The starting design is an antibody Fv, a pair of heavy and light variable domains, set against a bacterial DUF2442 domain-containing protein. Its heavy CDR-H3 loop lies along a strand of the target, flanked by the other heavy loops on one side and the light loops on the other. All structures and outcomes here come from computation, so every verdict on binding is a prediction rather than a measurement.

Target sequence: MTIDYSIKVTRCEPMPGYKLKVTCSDGATGIFDMSQYVDRGMFRPLKDPQTFDRVRLAFGVPSWPGDIDIAAERVRSDMQII

Starting design: VH: QVQLVQSGAEVKKPGSSVKVSCRASGGSLNYAPISWVRQAPGQGLEWMGGIAPFFGIVHYAQKFQGRVTITADASTSTAYMELSSLRSEDTAVYYCARDAIYVVKTGGDDDDDEDYWGQGTLVTVSS VL: AIRMTQSPSSVSASVGDRVTITCRASQSVYLLLAWYQQKPGKAPKLLIYSASSLASGVPSRFSGSGSGTDFTLTISSLQPEDFATYYCQQAQDEPFTFGPGTKVDIK

Modelled complex:
């Protein structure tokens, strides 16, 4: 699998269960499951659902308060396509 | 119903600086990046840079390197663009705009395919 | 920087005409292409985002197509309020460059 580092997230919707519904710059739409991330490292603050729900896009990158972000190419490569 | 209201027209001398403000009325700047775009008389649109105010992330077009500073003040819902070392070719209408390309859907903020542009600020640089 | 071109630079047209404007990027911008309409003395207005998605409140006579490097804006039946200048903009890579514009004038 080739990772396309040019990919950006263009739409992002937080969902219950630490999931993001996303659309990427290539038109793909999917569900990105972050439940494994919120117990680890820099992502631990996202375990609070109110914090998780404050996701925003910073020029195509899903980001949260506290300098927390996730690479758009990671989201694209790991999301479940719908 | 967010409106972007910009500061008024300015006349400047070469070598000086101008700071244009852009205030979000009826909403907040926190949900989408704000871009600054200029248009010289009779010419096309030129992207200068943008800010993601929630994160304080700022990106600049390389052409304006060292001359442009983009900031935001969340407490007043206002973004600013300052351009220094003005030249006659900087004469243009300067716009701020909410970027409609990167959209997050949340409860009350899901108006995701509307853009908002300020009314524009004419900056005239003449000796 | 990604260079954007538009064709034609201007067109004279009558009400009811079908108008097609093209935009070409110097490298792939995927679907990250927007179309704007600008009338004299006014700020630009978004028509199309993500290459083909119609912005809220925009009449269905406007449509966009394309991906990668080649994009098209179509006005199926030109109305009096459509006489304006049209710009494409890519948002793949900074600086987020605009095309040079296409002026649609009354014939």
């Amino acid at each position: 699998m080739t990772i396309d580092y040019s990919i950006k997230v263009t739409r992002c919707e937080p969902m219950p269960g630490y999931k993001l519904k996303v659309t990427c710059s290539d038109g793909a739409t999917g569900i990105f499951d972050m439940s494994q991330y919120v117990d680890r490292g820099m992502f631990r603050p996202l375990k609070d659902p109110q914090t998780f729900d404050r996701v925003r896009l910073a020029f195509g990158v899903p980001s949260w308060p506290g300098d927390i972000d996730i690479a758009a190419e990671r989201v694209r490569s790991d999301m479940q396509i719908i | 119903q967010v409106q972007l209201v910009q500061s008024g027209a300015e006349v400047k001398k070469p070598g000086s600086s101008v700071k244009v403000s852009c205030r979000a009325s009826g909403g907040s700047l926190n949900y989408a990046p704000i871009s600054w775009v200029r248009q010289a008389p009779g010419q096309g649109l030129e992207w200068m840079g943008g800010i993601a105010p929630f994160f304080g992330i700022v990106h600049y077009a390389q052409k304006f390197q060292g001359r442009v500073t983009i900031t935001a003040d969340a407490s007043t819902s206002t973004a600013y663009m300052e351009l220094s070392s003005l030249r006659s070719e900087d004469t243009a209408v300067y716009y701020c705009a909410r970027d409609a390309i990167y959209v997050v859907k949340t409860g009350g903020d899901d108006d995701d395919d509307e853009d908002y542009w300020g009314q524009g600020t004419l900056v005239t640089v003449s000796s | 920087a990604i260079r954007m071109t538009q064709s034609p630079s201007s067109v004279s047209a009558s009400v009811g005409d079908r108008v097609t404007i093209t935009c070409r990027a110097s490298q792939s911008v995927y679907l990250l292409l927007a179309w704007y309409q600008q009338k004299p003395g006014k700020a630009p207005k978004l028509l199309i985002y993500s290459a083909s998605s119609l912005a809220s409140g925009v009449p269905s006579r406007f449509s966009g197509s394309g991906s990668g490097t080649d994009f098209t804006l179509t006005i199926s039946s030109l109305q009096p309020e459509d006489f304006a200048t049209y710009y494409c903009q890519q948002a793949q890579d900074e600086p987020f460059t605009f095309g040079p514009g296409t002026k649609v004038d009354i014939k």

Numbering runs sequentially along each chain, without an antibody numbering scheme. Heavy Val103 and Lys105 form backbone hydrogen bonds to the target's strand at Thr10 and Cys12, while heavy Tyr102 and Val104 pack against target Leu57 and its neighbours. Heavy CDR-H1 and CDR-H2 cover the target around Arg56, Ala58 and Phe59, and light CDR-L1 meets target Ser25 and Asp26. Each variant is compared with its parent, the best design up to that point.

## Variant 1: light 93

Is the light Asp93Tyr variant expected to bind the target worse?

Prediction: No, about equally, so the parent stays.

In CDR-L3, the aspartate only grazes target Lys8, whereas the tyrosine rests against target Ser6. Elsewhere, heavy Ala100 and Ile101 gain backbone hydrogen bonds to target Arg11, and heavy Lys105 no longer sits close to that like charge. These changes look attractive but bring no net benefit.

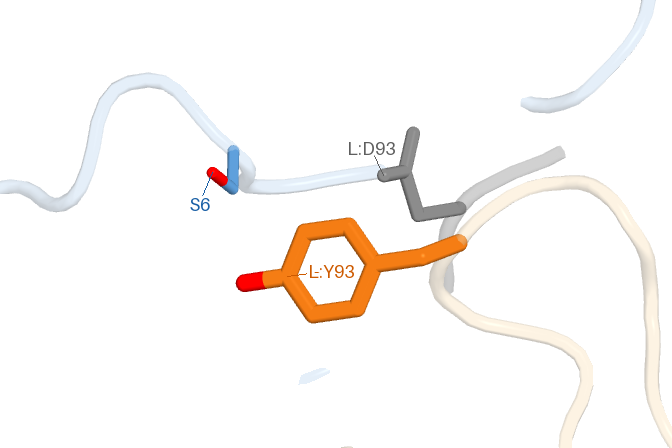
Light Asp93Tyr beside target Ser6, with the old side chain gray, the new one orange and the target's residues blue. Here and below, any dashes link polar atoms that lie close in one sampled model; only those that persist from model to model count as bonds in the text.

## Variant 2: heavy 31

How would you classify the effect of heavy Tyr31Leu on modelled binding: increased, decreased or unchanged?

Prediction: Unchanged. The mutation is set aside.

Both side chains at this CDR-H1 position lean on target Arg56. An aromatic ring can stack on arginine, but leucine's nonpolar surface apparently serves as well.

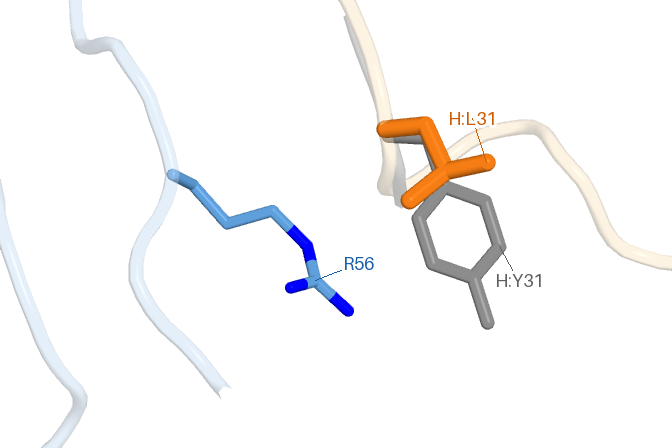
Heavy Tyr31Leu beside target Arg56.

## Variant 3: light 31

Would light Leu31Phe be a step backward for this binder?

Prediction: Yes, binding worsens, and leucine stays.

This CDR-L1 leucine makes a backbone hydrogen bond with target Ser25 and touches target Asp26. With phenylalanine, the complex cannot be placed reliably, so its contacts are unknown. The larger, rigid ring may fit poorly where the two backbones come close.

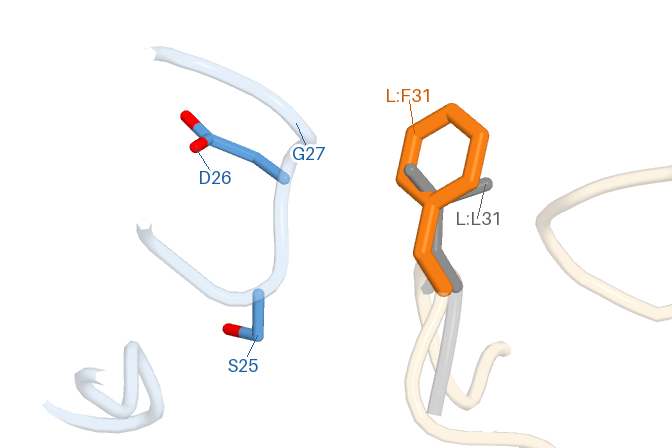
Light Leu31Phe with target Ser25, Asp26 and Gly27.

## Variant 4: heavy 52, 100 and 101

Is predicted binding gained or reduced with heavy Ala52Leu/Ala100Leu/Ile101Thr?

Prediction: Gained. This variant becomes the parent.

In CDR-H2, heavy Ala52 contacts target Ala58 and Phe59, while the leucine settles on Ala58. In CDR-H3, heavy positions 100 and 101 go from little or no contact to backbone hydrogen bonds with target Arg11. Light Tyr49 also reaches that arginine, and heavy Lys105 is no longer near its charge. Similar hydrogen bonds brought no gain in variant 1, so better packing may matter more, but this variant cannot apportion credit among its mutations.

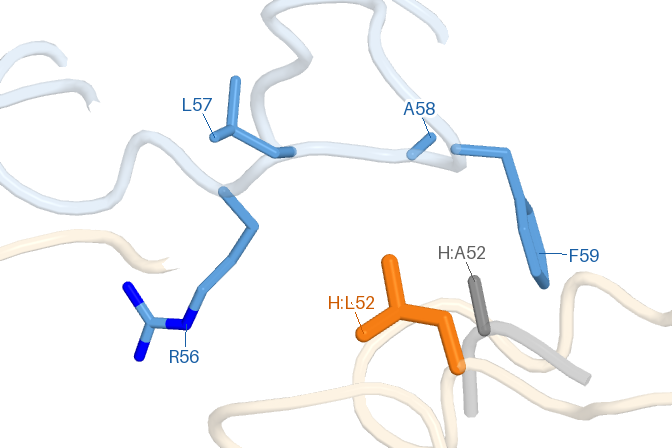
Heavy Ala52Leu with target Arg56, Leu57, Ala58 and Phe59.

## Variant 5: light 96

Is the light Phe96Trp variant going to bind the target worse in the model?

Prediction: No, better. Tryptophan is carried forward.

In the parent, this CDR-L3 phenylalanine only brushes target Lys8, and the tryptophan makes similarly faint contact with target Phe59. Heavy Tyr102, however, gains packing against target Thr10. The direct contacts explain little, though the larger ring might help brace CDR-H3.

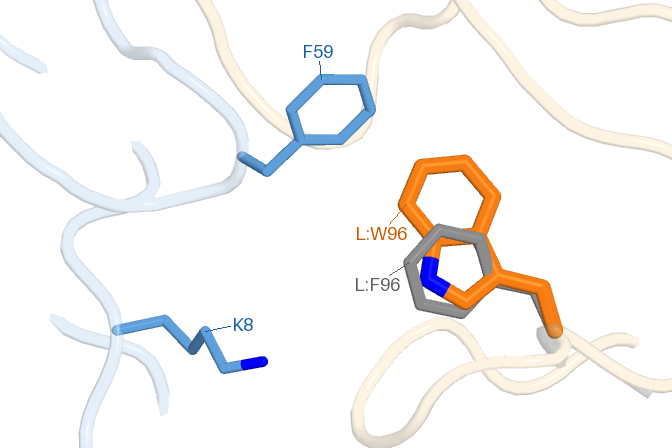
Light Phe96Trp with target Lys8 and Phe59.

## Variant 6: light 32

Does light Leu32Val leave predicted binding increased, decreased or unchanged?

Prediction: Increased, making this the new parent.

The CDR-L1 leucine touches target Lys8, Thr10 and Ser25, and the shorter valine keeps only Ser25. Its neighbours make new contacts: heavy Tyr102 with target Val9, light Tyr30 with target Ile7, and light Gln92 with target Ser25 through a hydrogen bond. Heavy Pro33 loses target Phe59. Trimming the side chain plausibly lets the surrounding loops sit closer.

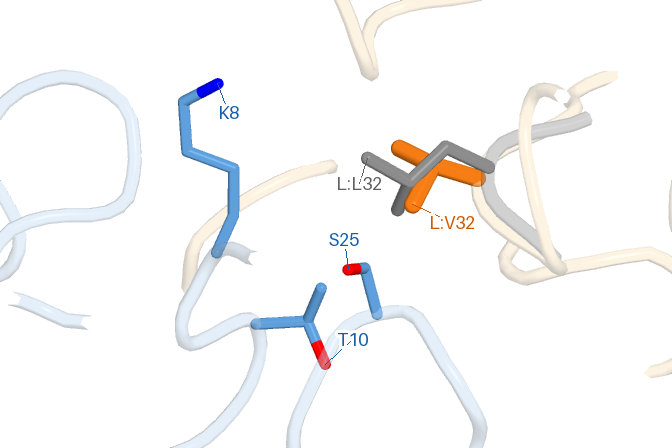
Light Leu32Val with target Lys8, Thr10 and Ser25.

## Variant 7: heavy 100, light 32 and 49

Would heavy Leu100Phe together with light Val32Asp/Tyr49Lys be a step backward?

Prediction: Yes, binding worsens greatly. None of these mutations is kept.

In the parent, the backbone of heavy Leu100 bonds to target Arg11, light Val32 rests on target Ser25, and the framework residue light Tyr49 lies against Arg11. The variant yields no trustworthy arrangement of the complex. Aspartate could be costly to bury, lysine could repel the arginine, and phenylalanine could crowd the loop, but none is tested alone.

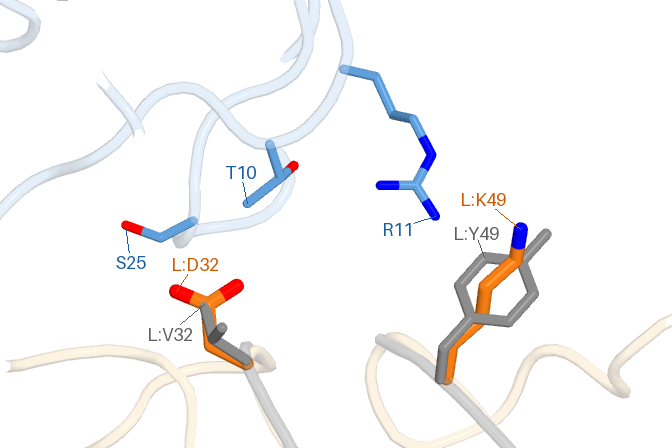
Light Val32Asp/Tyr49Lys laid onto the parent's pose, with target Thr10, Arg11 and Ser25.

## Variant 8: heavy 33

Is modelled binding gained or reduced with heavy Pro33Ile?

Prediction: Gained, and isoleucine joins the parent.

By now this CDR-H1 proline has no consistent contact with the target. Isoleucine extends to target Phe59, restoring a contact lost in variant 6. A branched nonpolar side chain suits an aromatic partner, which probably accounts for the gain.

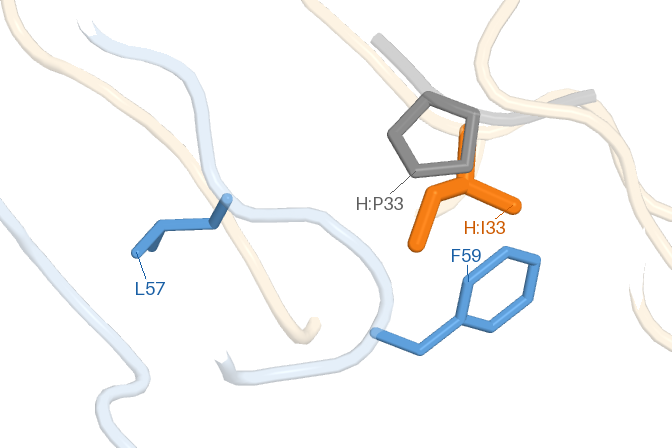
Heavy Pro33Ile with target Leu57 and Phe59.

## Variant 9: light 92

Is the light Gln92Leu variant expected to bind worse?

Prediction: No, about equally. Glutamine stays.

In CDR-L3, the glutamine hydrogen-bonds to target Ser25 and the backbone of target Ser6. Leucine gives up both bonds, packs against Ser6 and preserves the backbone bond to target Lys8. Packing may compensate for polar bonds that water could otherwise supply.

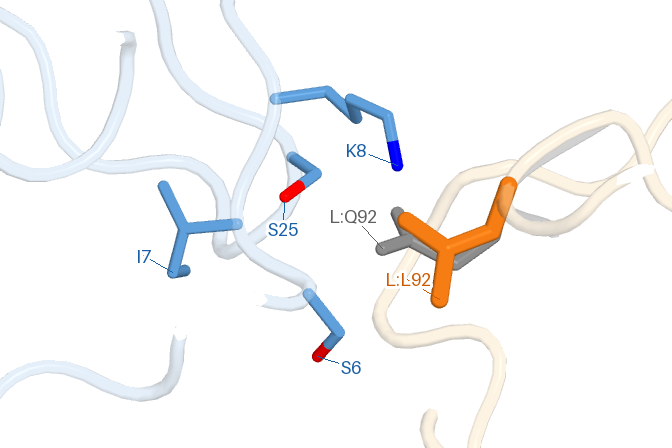
Light Gln92Leu with target Ser6, Ile7, Lys8 and Ser25.

## Variant 10: heavy 31

How would you classify predicted binding after heavy Tyr31Asp: increased, decreased or unchanged?

Prediction: Unchanged, so the parent stands.

Tyrosine lies against target Arg56, whereas aspartate hardly reaches it despite their opposite charges. Taken with the leucine of variant 2, this suggests that little depends on this side chain.

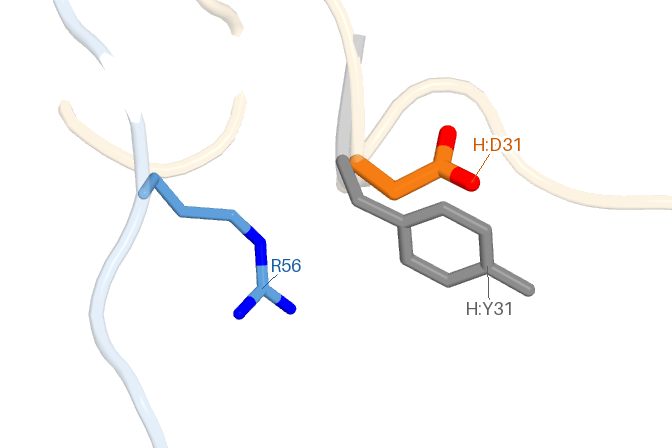
Heavy Tyr31Asp beside target Arg56.

## Variant 11: heavy 105

Would heavy Lys105Tyr be a step backward in the model?

Prediction: No, more like standing still. Lysine remains.

Both residues keep the CDR-H3 backbone bond with target Cys12 and touch target Glu13. Tyrosine adds packing and a hydrogen bond to target Arg11, but removes a positive charge near the glutamate. These effects may cancel, or the shared backbone bond may be what counts.

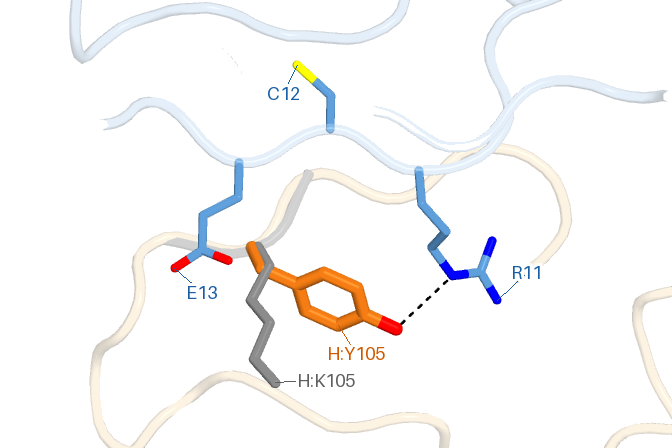
Heavy Lys105Tyr with target Arg11, Cys12 and Glu13.

## Variant 12: heavy 50

Is predicted binding gained or reduced with heavy Gly50Leu?

Prediction: Reduced, and glycine is retained.

This CDR-H2 glycine scarcely meets target Phe59. Leucine packs against the ring, but heavy Ile33 and Tyr102 both lose their hold on it, and other contacts shift. The bulky newcomer seems to displace more useful packing than it supplies.

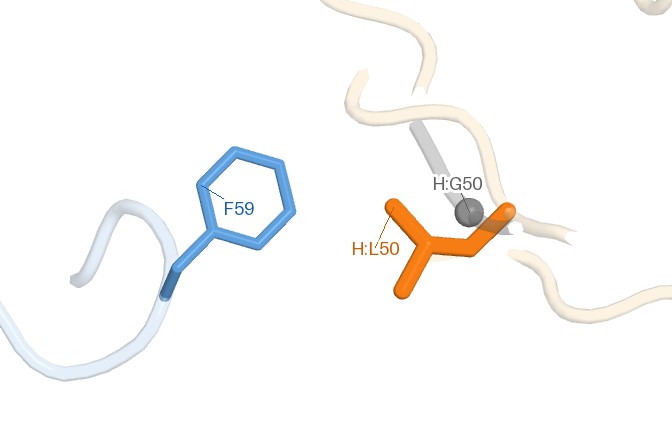
Heavy Gly50Leu beside target Phe59.

## Variant 13: heavy 31 and 105, light 94

Is the variant combining heavy Tyr31Asp/Lys105Tyr with light Glu94Thr expected to bind worse?

Prediction: No, about equally. It does not replace the parent.

Heavy Asp31 now forms a salt bridge with target Arg56, and heavy Tyr105 repeats its contacts with target Arg11. In CDR-L3, light Thr94 packs on target Phe59, which the glutamate only skimmed, and light Asp93 pairs with target Lys8. The new salt bridges may merely repay the cost of drawing charges out of water.

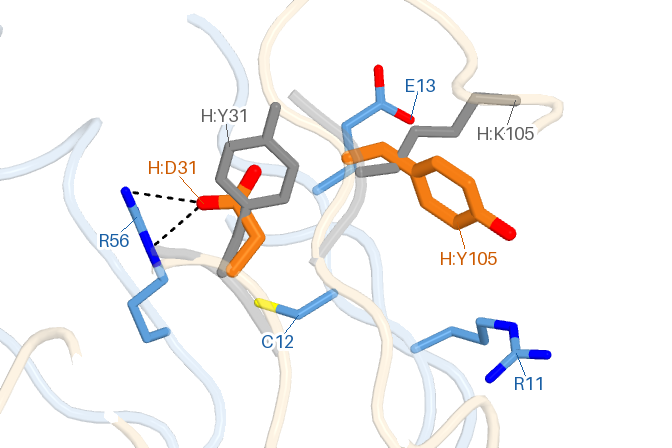
Heavy Tyr31Asp/Lys105Tyr with target Arg11, Cys12, Glu13 and Arg56.

## Variant 14: heavy 50 and 54, light 30

Does heavy Gly50Ser/Phe54Met with light Tyr30Asn leave modelled binding increased, decreased or unchanged?

Prediction: Unchanged. The parent is kept.

Heavy Ser50 reaches target Phe59 without the lost packing seen with leucine, perhaps because it is small. Heavy Met54 covers target Arg54 and Arg56 as phenylalanine did. Light Asn30 keeps target Ser25 but loses Asp26, and light Gln92 drops its bond to Ser25. The set is tolerated, though individual gains and losses could offset each other.

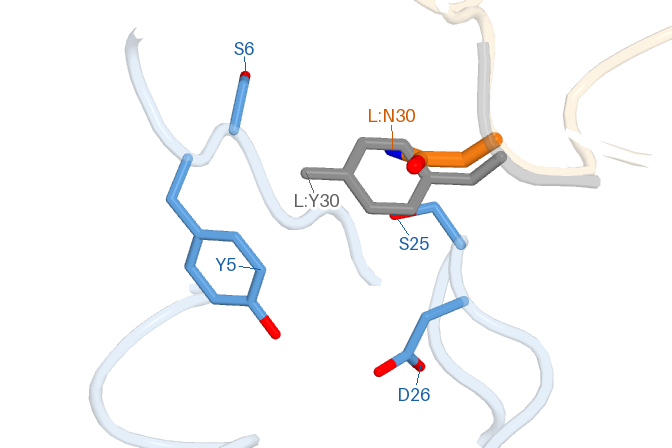
Light Tyr30Asn with target Tyr5, Ser6, Ser25 and Asp26.

## Variant 15: heavy 57

Would heavy Ile57Thr be a step backward for predicted binding?

Prediction: No, it amounts to standing still, and isoleucine stays.

The CDR-H2 isoleucine spans target Ala58 and Phe59. Threonine, also branched but smaller and more polar, holds only Phe59. The contact with Ala58 from this position appears dispensable.

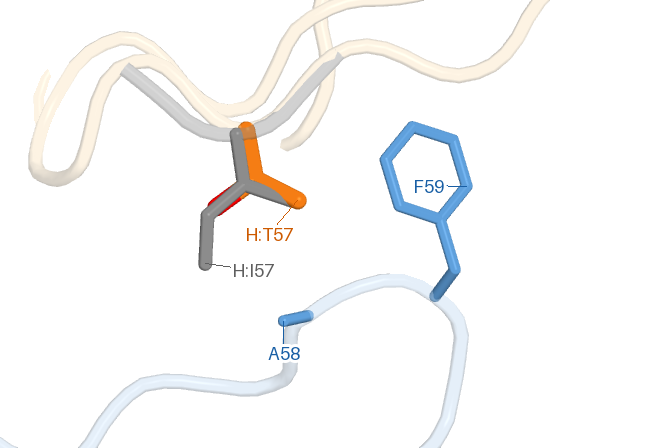
Heavy Ile57Thr with target Ala58 and Phe59.

## Variant 16: heavy 101

Is modelled binding gained or reduced with heavy Thr101Val?

Prediction: Neither; it's unchanged. Threonine remains.

Valine has nearly the same shape and keeps the backbone hydrogen bond to target Arg11, although light Trp96 loses its packing on target Phe59. The threonine hydroxyl therefore seems unnecessary.

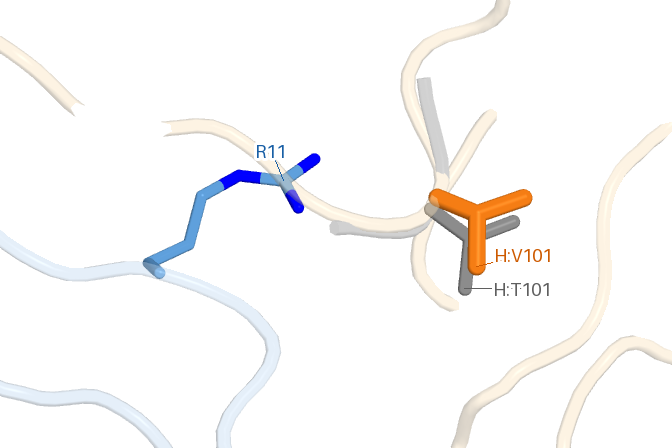
Heavy Thr101Val beside target Arg11.

## Variant 17: heavy 52

Is the heavy Leu52Ala variant expected to bind the target worse?

Prediction: Yes, worse. Leucine is kept.

Leucine packs against target Arg56 and Ala58, whereas alanine only grazes target Phe59. A new contact between heavy Phe54 and target Pro65 does not make up the difference. This reversal isolates one mutation from variant 4 and suggests that leucine usefully fills space here, at least in the current parent.

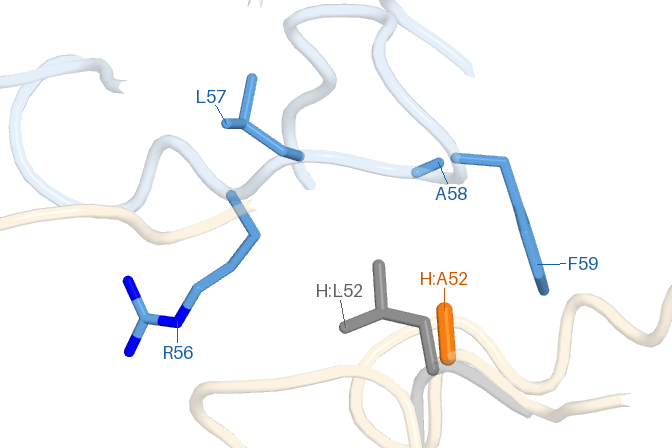
Heavy Leu52Ala with target Arg56, Leu57, Ala58 and Phe59.

## What the predictions favor

The best design is variant 8, which carries heavy Pro33Ile/Ala52Leu/Ala100Leu/Ile101Thr and light Leu32Val/Phe96Trp. It is predicted to bind far better than the starting design, with a confidently modelled interface.

Final design: VH: QVQLVQSGAEVKKPGSSVKVSCRASGGSLNYAIISWVRQAPGQGLEWMGGILPFFGIVHYAQKFQGRVTITADASTSTAYMELSSLRSEDTAVYYCARDLTYVVKTGGDDDDDEDYWGQGTLVTVSS VL: AIRMTQSPSSVSASVGDRVTITCRASQSVYLVLAWYQQKPGKAPKLLIYSASSLASGVPSRFSGSGSGTDFTLTISSLQPEDFATYYCQQAQDEPWTFGPGTKVDIK

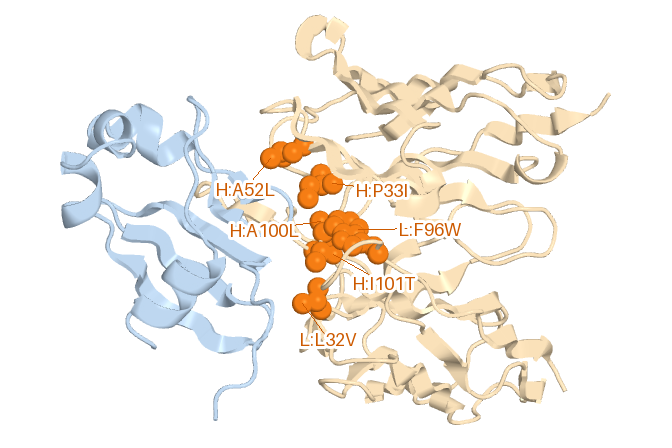
The whole final complex, with the target pale blue, the binder pale orange and the side chains that differ from the start shown as orange spheres.

The predicted interface centres on heavy positions 100 to 105, whose backbone bonds to target Thr10, Arg11 and Cys12. Heavy Tyr102 and Val104 add aromatic and aliphatic packing around target Leu57, and heavy Phe55 covers target Arg56 and Ser63 to Pro65, although these three binder residues were never varied.

Around that core, the predictions favor well-fitted nonpolar side chains: isoleucine at heavy 33 against target Phe59, leucine at heavy 52 against target Arg56 and Ala58, tryptophan at light 96 near Phe59, and a compact valine at light 32 beside target Ser25. Heavy 31, 57, 101 and 105 and light 92 and 93 tolerate the substitutions tried, and added salt bridges bring no predicted gain.

The predictions argue against bulk at heavy 50, where glycine or perhaps serine fits, and against phenylalanine in place of leucine at light 31. They also disfavor combining new charges at light 32 and 49 with phenylalanine at heavy 100. Overall, they favor a side chain that fills a gap without displacing its neighbours.